# Mutating a minibinder against DinB

The target is the damage-inducible protein DinB from Hyphomicrobiales.

Target sequence: MTIAPITHPYLVSMAGYNGWMNGKVYDAAARLPREEIARDRGAFFKSILGTLNHLLFADLVWLGRFKDGRSRVSGESNVLLHEDLANLRQSRDALDLEIVNWANTLEEEWLARPFTFKTLKGDVEFTFPAALLVIQMFNHQIHHRGQVTTLLTQAGEDVGVTDILGLPGLEEMVHHSLAKRGQRWGAR

Starting binder sequence: MKKTIKLNPKEFDLAFEAASVLEEHGSAGDDMEEVLKEIIKEVIKDNNYSDNGEELIEVMVEFVLDLI

Predicted structure:
Amino acid sequence: MTIAPITHPYLVSMAGYNGWMNGKVYDAAARLPREEIARDRGAFFKSILGTLNHLLFADLVWLGRFKDGRSRVSGESNVLLHEDLANLRQSRDALDLEIVNWANTLEEEWLARPFTFKTLKGDVEFTFPAALLVIQMFNHQIHHRGQVTTLLTQAGEDVGVTDILGLPGLEEMVHHSLAKRGQRWGAR
Amino acid sequence: MKKTIKLNPKEFDLAFEAASVLEEHGSAGDDMEEVLKEIIKEVIKDNNYSDNGEELIEVMVEFVLDLI
């Protein structure tokens, strides 16, 4: 019997958390002047804008691999997909909705399978358990989002609650996911 | 010409160490791939790892660039 390293309720919870946090981060960024969002603050991706572009880039890479069999973007991971925050947010919001829908419809058996992807340069292939790549996608988002929240705080903007336990409707998402699979959380 | 190359566990560890060095001491600039290649060479050397061939280094570069 093959058991997936992560469950469907985990996937749904992380997709919801991702979208909720992006909303809060973009709201905080929108309160800053354009020049402050673009300012090089010494982060790895330099600025708030650079890091937000990278977050979008990475999700386009991974979701494209998972859904389409290939990345949706090419080029270097530091590219500015959008220089305007409003356009960047429009793309982010659309993708976050797509990620939530993908998570809700994904079969748990897929998470137990190996997944092969080509690198962005296309010369090499790697194979990992699909579940680990999903963990990588969401964890990578959390890592760089932590950089963004720090940069925002240093610029005088607060994002508020970042704890996943503060995600509205988290328990309902878990219950719904289990119910779709004929399962219940915590028998007693 | 495509290759399916499996990095062994030690080689993954070396690649992850190189990624950490890049993030700590570098930035996502125009020369990121070139800088990463040099970091990988140094990590291989510092760990006394026996394989320092160009093919291995190129595989590690592509792996790290896909994760950062």
């Amino acid at each position: 019997m093959t058991i997936a390293p992560i469950t469907h309720p985990y996937l749904v919870s992380m997709a919801g958390y991702n979208g909720w946090m992006n909303g809060k981060v973009y709201d905080a960024a929108a309160r800053l002047p354009r020049e402050e969002i673009a300012r090089d603050r010494g982060a790895f991706f330099k600025s708030i804008l650079g890091t937000l572009n990278h977050l979008l880039f990475a999700d386009l890479v991974w979701l494209g691999r998972f859904k389409d069999g290939r990345s949706r973007v090419s080029g270097e991971s530091n590219v500015l997909l959008h220089e305007d925050l409003a356009n960047l947010r429009q793309s982010r919001d659309a993708l976050d909705l797509e990620i939530v829908n993908w998570a809700n419809t994904l079969e748990e058996e897929w998470l137990a399978r190996p997944f092969t992807f080509k690198t962005l340069k296309g010369d090499v292939e790697f194979t990992f358990p699909a579940a680990l790549l999903v963990i990588q996608m969401f964890n990578h988002q959390i890592h760089h989002r932590g950089q963004v929240t720090t940069l925002l705080t240093q610029a005088g903007e607060d994002v508020g609650v970042t704890d996943i336990l503060g995600l509205p409707g988290l328990e309902e998402m878990v219950h719904h996911s289990l119910a779709k699979r004929g399962q219940r959380w915590g028998a007693r | 010409m495509k290759k399916t190359i499996k990095l062994n566990p030690k080689e993954f560890d070396l690649a992850f160490e190189a990624a950490s060095v890049l993030e700590e001491h570098g930035s996502a600039g125009d020369d990121m791939e070139e800088v990463l290649k040099e970091i990988i060479k140094e990590v291989i050397k510092d760990n006394n790892y026996s394989d320092n061939g160009e093919e291995l280094i190129e595989v590690m570069v592509e792996f790290v660039l896909d994760l950062i």

All structures and binding changes here are computational predictions, not measurements.

Round 1. Introduce L22K and E23D into the starting binder, our first reference, and you get a large decline in predicted binding. In helix 1, Lys22 lies against the target's Phe44 as Leu22 did, while Asp23 gives up Glu23's faint contact with target Phe44 and His143. A charged lysine may suit that nonpolar ring poorly, but we cannot separate the mutations' effects. Both are dropped.

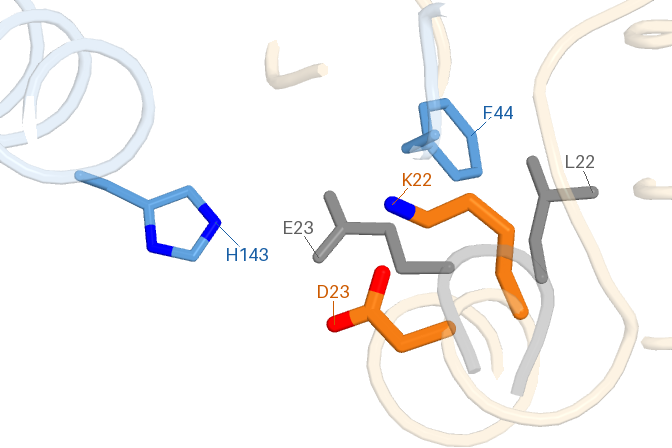
L22K and E23D near target Phe44 and His143, with old side chains gray, new ones orange and target residues blue. Each close-up shows one of several predicted models, with close polar atoms joined by dashes; the text counts only contacts that most of the models share.

Round 2. Swapped into the reference, L22Y boosts predicted binding. Tyr22 keeps leucine's contact with target Phe44, and its broad aromatic face plausibly fits that ring better. Nearby, the binder's Gly29 gains a backbone hydrogen bond to target Asn78, which the binder's Met32 now also touches. This design becomes the reference.

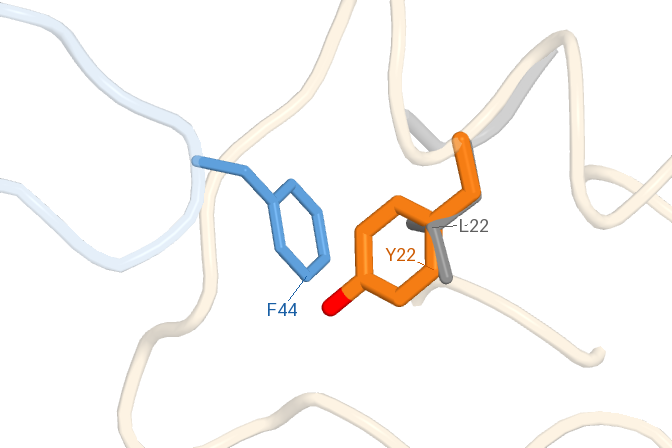
L22Y beside target Phe44.

Round 3. With E23Y and I68Q, the modelled complex forms less readily. Tyr23 gains a contact with target Phe44, but the binder's last residue loses its own when isoleucine becomes polar glutamine. Gln68 retains the backbone hydrogen bonds to target His54 and His140, while binder Leu67 loses its bond to His140. The missing hydrophobic contact is a plausible cost, though either mutation could be responsible. Neither is kept.

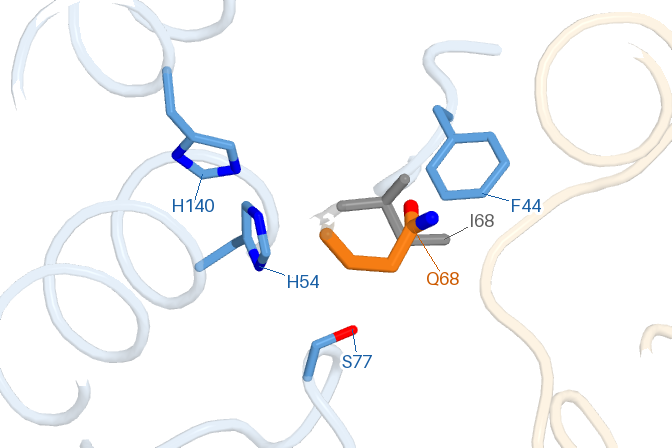
I68Q with target Phe44, His54, Ser77 and His140.

Round 4. In silico, the affinity of the E23F and A28L variant falls far below the reference's. Phe23 reaches target Phe44. In the binder's loop, Leu28 still touches target Phe44, Phe45 and Asn78, but Ala28's backbone hydrogen bonds to Phe44 and Asn78 vanish. Binder Met32 and Ile68 also leave Phe44. Leucine may be too bulky for the loop to sit closely, although Phe23 could share the blame. The reference stands.

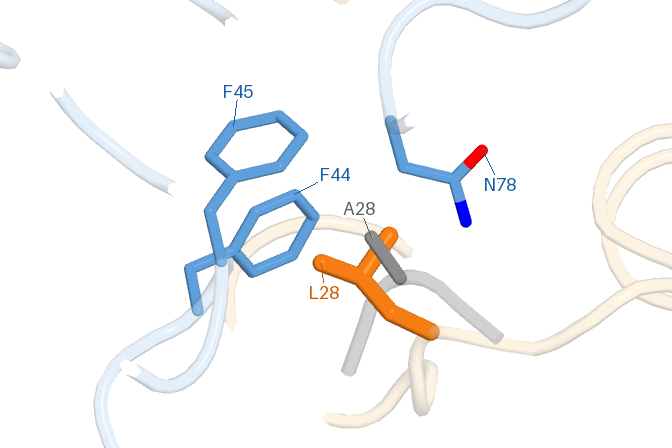
A28L against target Phe44, Phe45 and Asn78.

Round 5. Taken alone, D66W may well bind less tightly than the reference, according to the prediction. In helix 3, Asp66 forms a salt bridge with target Arg65, touches Thr119 and hydrogen-bonds to the backbone of Leu120. Tryptophan trades these for contacts with target Trp62, Phe117, Phe128, Leu133 and Gln136. The added surface apparently cannot repay the loss of a well-placed carboxylate, so Asp66 stays.

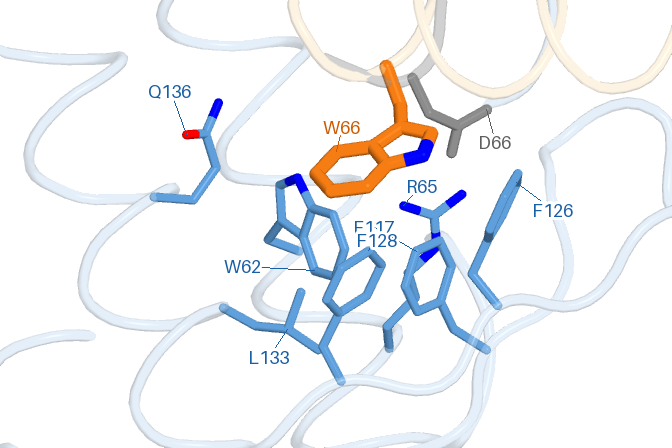
D66W among target Trp62, Arg65, Phe117, Phe128, Leu133 and Gln136.

Round 6. M1E makes the binder's predicted grip on the target no different. Neither methionine nor glutamate holds a steady contact from this terminal position, which probably explains the indifference. Binder Lys2 comes near the similarly charged target Lys118 without evident cost. The mutation is not kept.

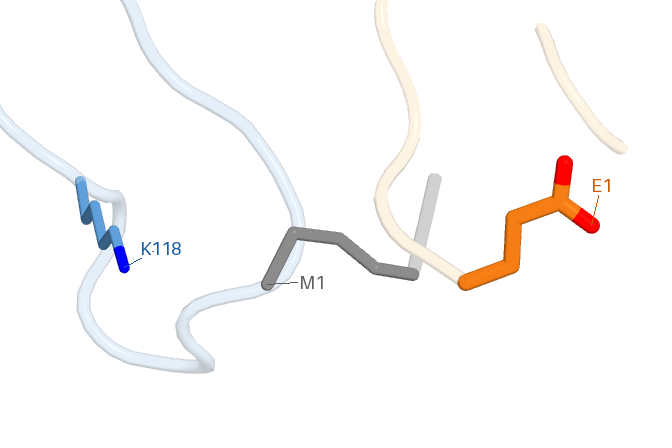
M1E with target Lys118.

Round 7. Introduce F63L and you get no real shift in predicted binding. Phe63, in helix 3, rests against target Phe126 and Phe128, whereas leucine reaches only Phe126. Binder Leu67 also switches its backbone hydrogen bond from target His140 to Gln136. A sizeable aliphatic side chain seems adequate here, but without a gain we retain Phe63.

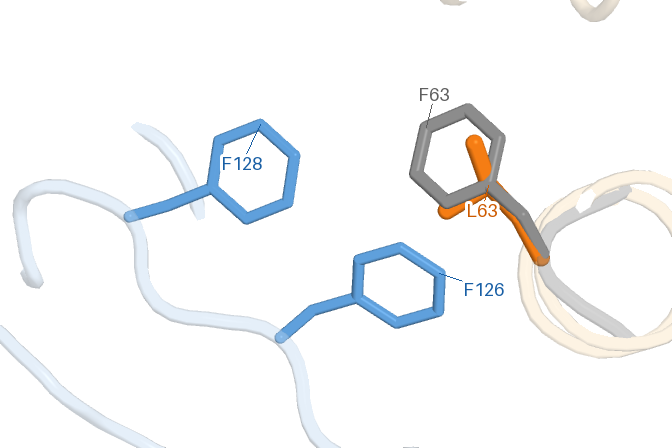
F63L beside target Phe126 and Phe128.

Round 8. Swapped into the reference, S27D leaves predicted binding about the same. Ser27, in the binder's loop, only grazes target Ala43, Phe44 and Lys46. Aspartate settles against Phe44 and forms a salt bridge with Lys46, while binder Ala28 loses its packing contact with target Asn78. A new salt bridge need not help, perhaps because water competes for both charges. Ser27 stays.

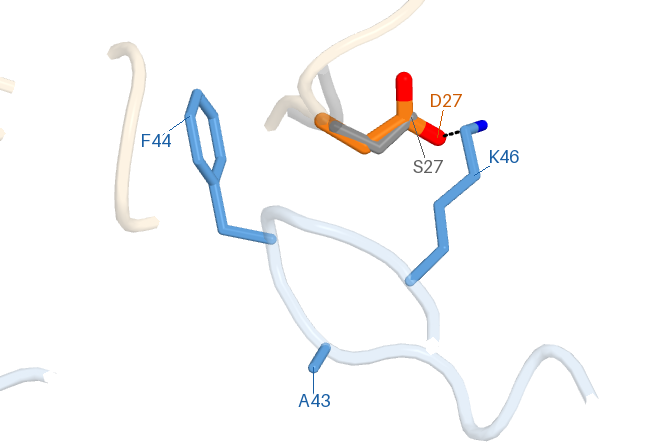
S27D near target Ala43, Phe44 and Lys46.

Round 9. With L7F and F63V, the modelled complex forms much less readily. Leu7, in the binder's opening loop, touches target Phe126, but Phe7 finds no lasting partner. Val63 keeps Phe126 and loses Phe128, and binder Val59 leaves target Val124 and Phe126. Since Leu63 lost Phe128 harmlessly, the wider loosening of this hydrophobic cluster is the likelier cause. Both mutations are discarded.

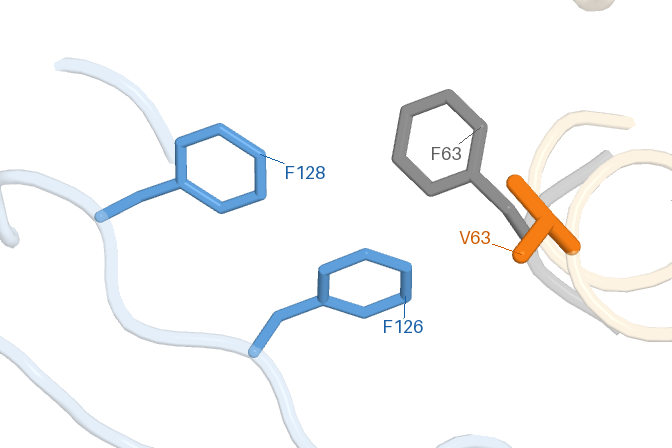
F63V beside target Phe126 and Phe128.

Round 10. In silico, the affinity of the V59T and D66E variant is on par with the reference's. In helix 3, the more polar Thr59 keeps target Phe126 but loses Val124. Glu66 preserves aspartate's contacts with target Arg65, Thr119 and Leu120, and its longer side chain also reaches Phe117. A loss and a gain may cancel, or both may be negligible. The reference is unchanged.

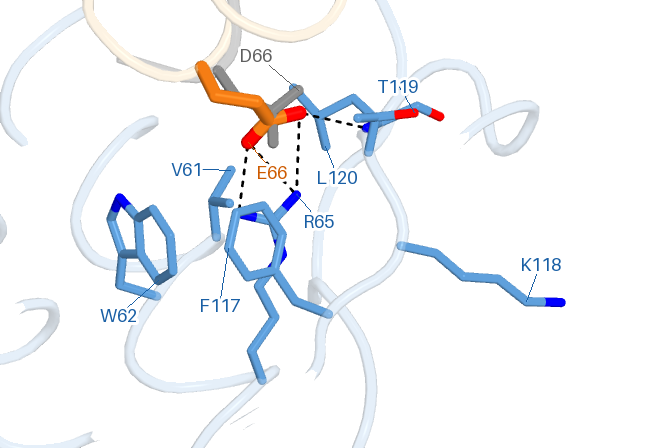
D66E with target Arg65, Phe117, Thr119 and Leu120.

Round 11. On its own, S27Y is predicted to bind about as tightly as the reference. Tyrosine lies against target Phe44 and Lys46, which serine only brushes. As with aspartate, extra contact brings no advantage, suggesting that position 27 sits on a tolerant rim of the interface. We keep serine.

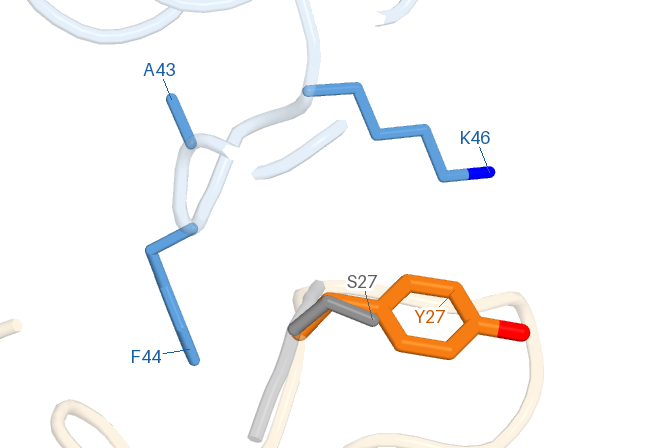
S27Y near target Ala43, Phe44 and Lys46.

Round 12. Together, E62Y and L67K make the binder neither better nor worse in predicted binding. In helix 3, Tyr62 gives up glutamate's hydrogen bond to target Thr119 but removes a negative charge near Asp123, and it touches Thr119, Lys121, Gly122 and Val124. Lys67 only skims target Gln136 and His140, which Leu67 engaged. Relief from repulsion might offset these losses. Neither mutation is carried forward.

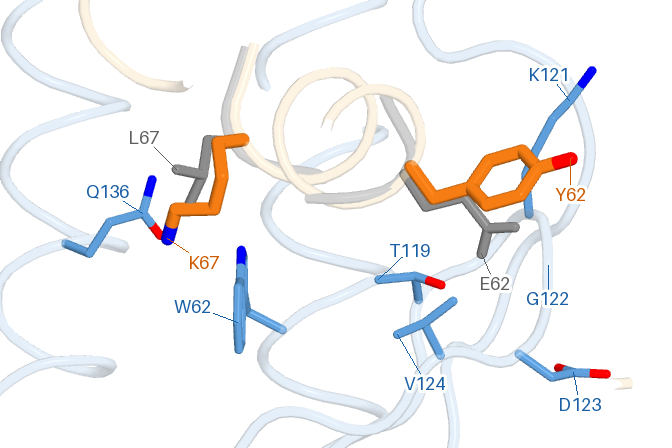
E62Y and L67K with target Thr119, Lys121, Gly122, Asp123, Val124 and Gln136.

Round 13. Introduce F12Y and D66E and you get an improvement in predicted binding. In helix 1, Tyr12 keeps target Phe128 but loses Phe12's contact with Phe126. Glu66 again adds target Phe117 while holding Arg65, Thr119 and Leu120. That extra reach may help, but D66E brought no net gain alongside V59T, and the contacts reveal no benefit from Tyr12. The credit belongs to the pair, and both enter the reference.

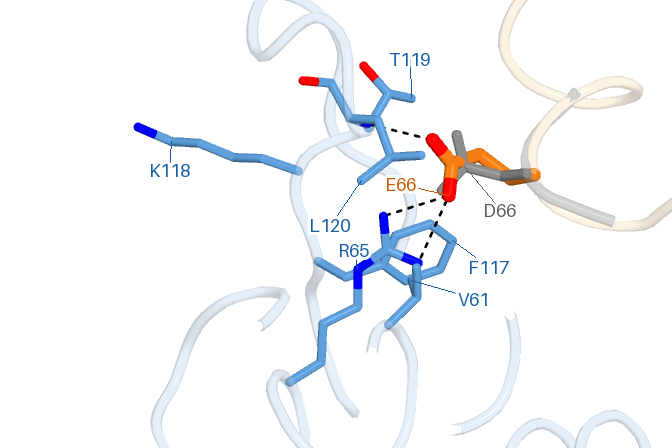
D66E with target Arg65, Phe117, Thr119 and Leu120.

Round 14. Swapped into the new reference, M1G and T4D do not appreciably alter predicted binding. Met1 only grazes target Asp123, and Gly1, Thr4 and Asp4 have no stable partners. Binder Lys3 loses its salt bridge and backbone hydrogen bond with Asp123, while Lys2 takes over the salt bridge. This end of the binder seems able to rearrange at little cost. Neither mutation is kept.

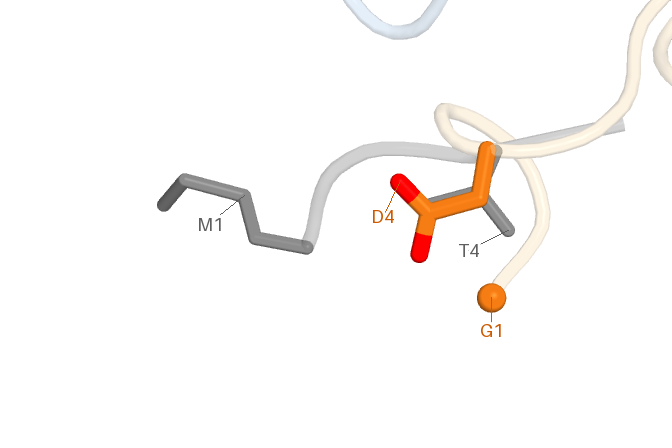
M1G and T4D, with the old binder laid onto the new pose and no target residue close enough to draw.

Round 15. With K3E and I68V, the modelled complex forms less readily. Lys3 pairs with target Asp123 and touches Val124, whereas Glu3 makes no lasting contact. Val68 preserves isoleucine's contact with target Phe44 and its backbone hydrogen bonds to His54, His140 and His144. The charge reversal is the more obvious suspect, since no neighboring lysine takes over the bridge, but the smaller valine could also contribute. Both are dropped.

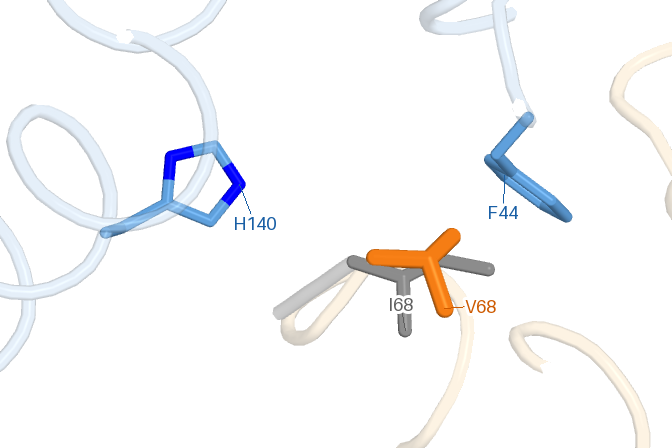
I68V beside target Phe44 and His140.

Round 16. In silico, the affinity of S27D, now tried in the updated reference, is on par with that design's. Asp27 turns serine's glancing contact with target Phe44 into a steady one, but this time forms no salt bridge with Lys46. The earlier bridge thus looks incidental, and Ser27 remains.

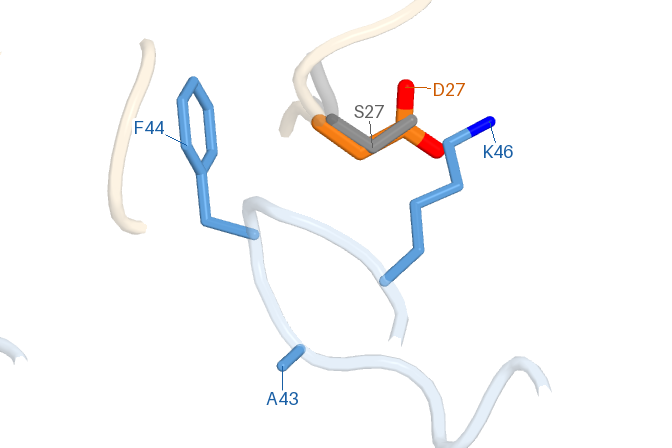
S27D near target Ala43, Phe44 and Lys46.

The best design overall is the reference from round 13, carrying F12Y, L22Y and D66E. It is predicted to bind better than the start, with a confidently modelled interface.

Final binder sequence: MKKTIKLNPKEYDLAFEAASVYEEHGSAGDDMEEVLKEIIKEVIKDNNYSDNGEELIEVMVEFVLELI

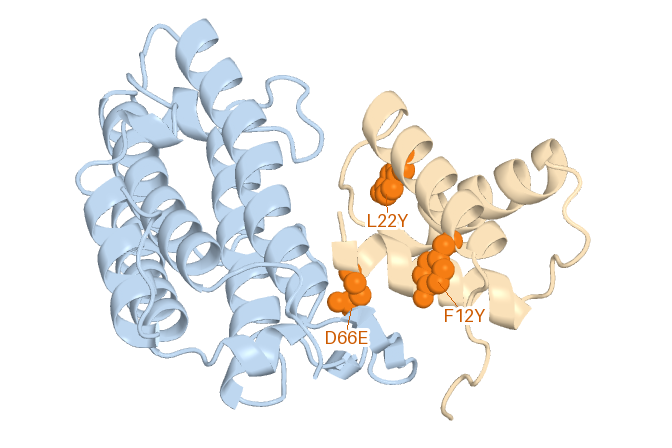
The final complex, with the target pale blue, the binder pale orange and the side chains that differ from the start as orange spheres.

The predictions favor a binder that covers two aromatic patches on DinB. Around target Phe44, they favor tyrosine at binder position 22, supported by hydrophobic Met32 and Ile68, and a small Ala28 whose backbone can bond to Phe44 and Asn78. Around target Phe126 and Phe128, they favor Leu7, Val59, an aromatic residue at 12, and phenylalanine or leucine at 63.

Among polar contacts, the predictions favor an acidic residue at binder position 66, facing target Arg65 and the Leu120 backbone. The best design also holds residue 68's backbone against target His54, His140 and His144, and a lysine near Asp123. Binder positions 1, 4 and 27 tolerate the substitutions tried but gain nothing.

The clearest thing to avoid is tryptophan at 66. Lysine at 22, leucine at 28, L7F with F63V, glutamate at 3, and substitutions at 23 or 68 also warrant caution, although each was tested only as part of a pair. Overall, the predictions favor close hydrophobic fit with the polar anchors intact over simply adding bulk.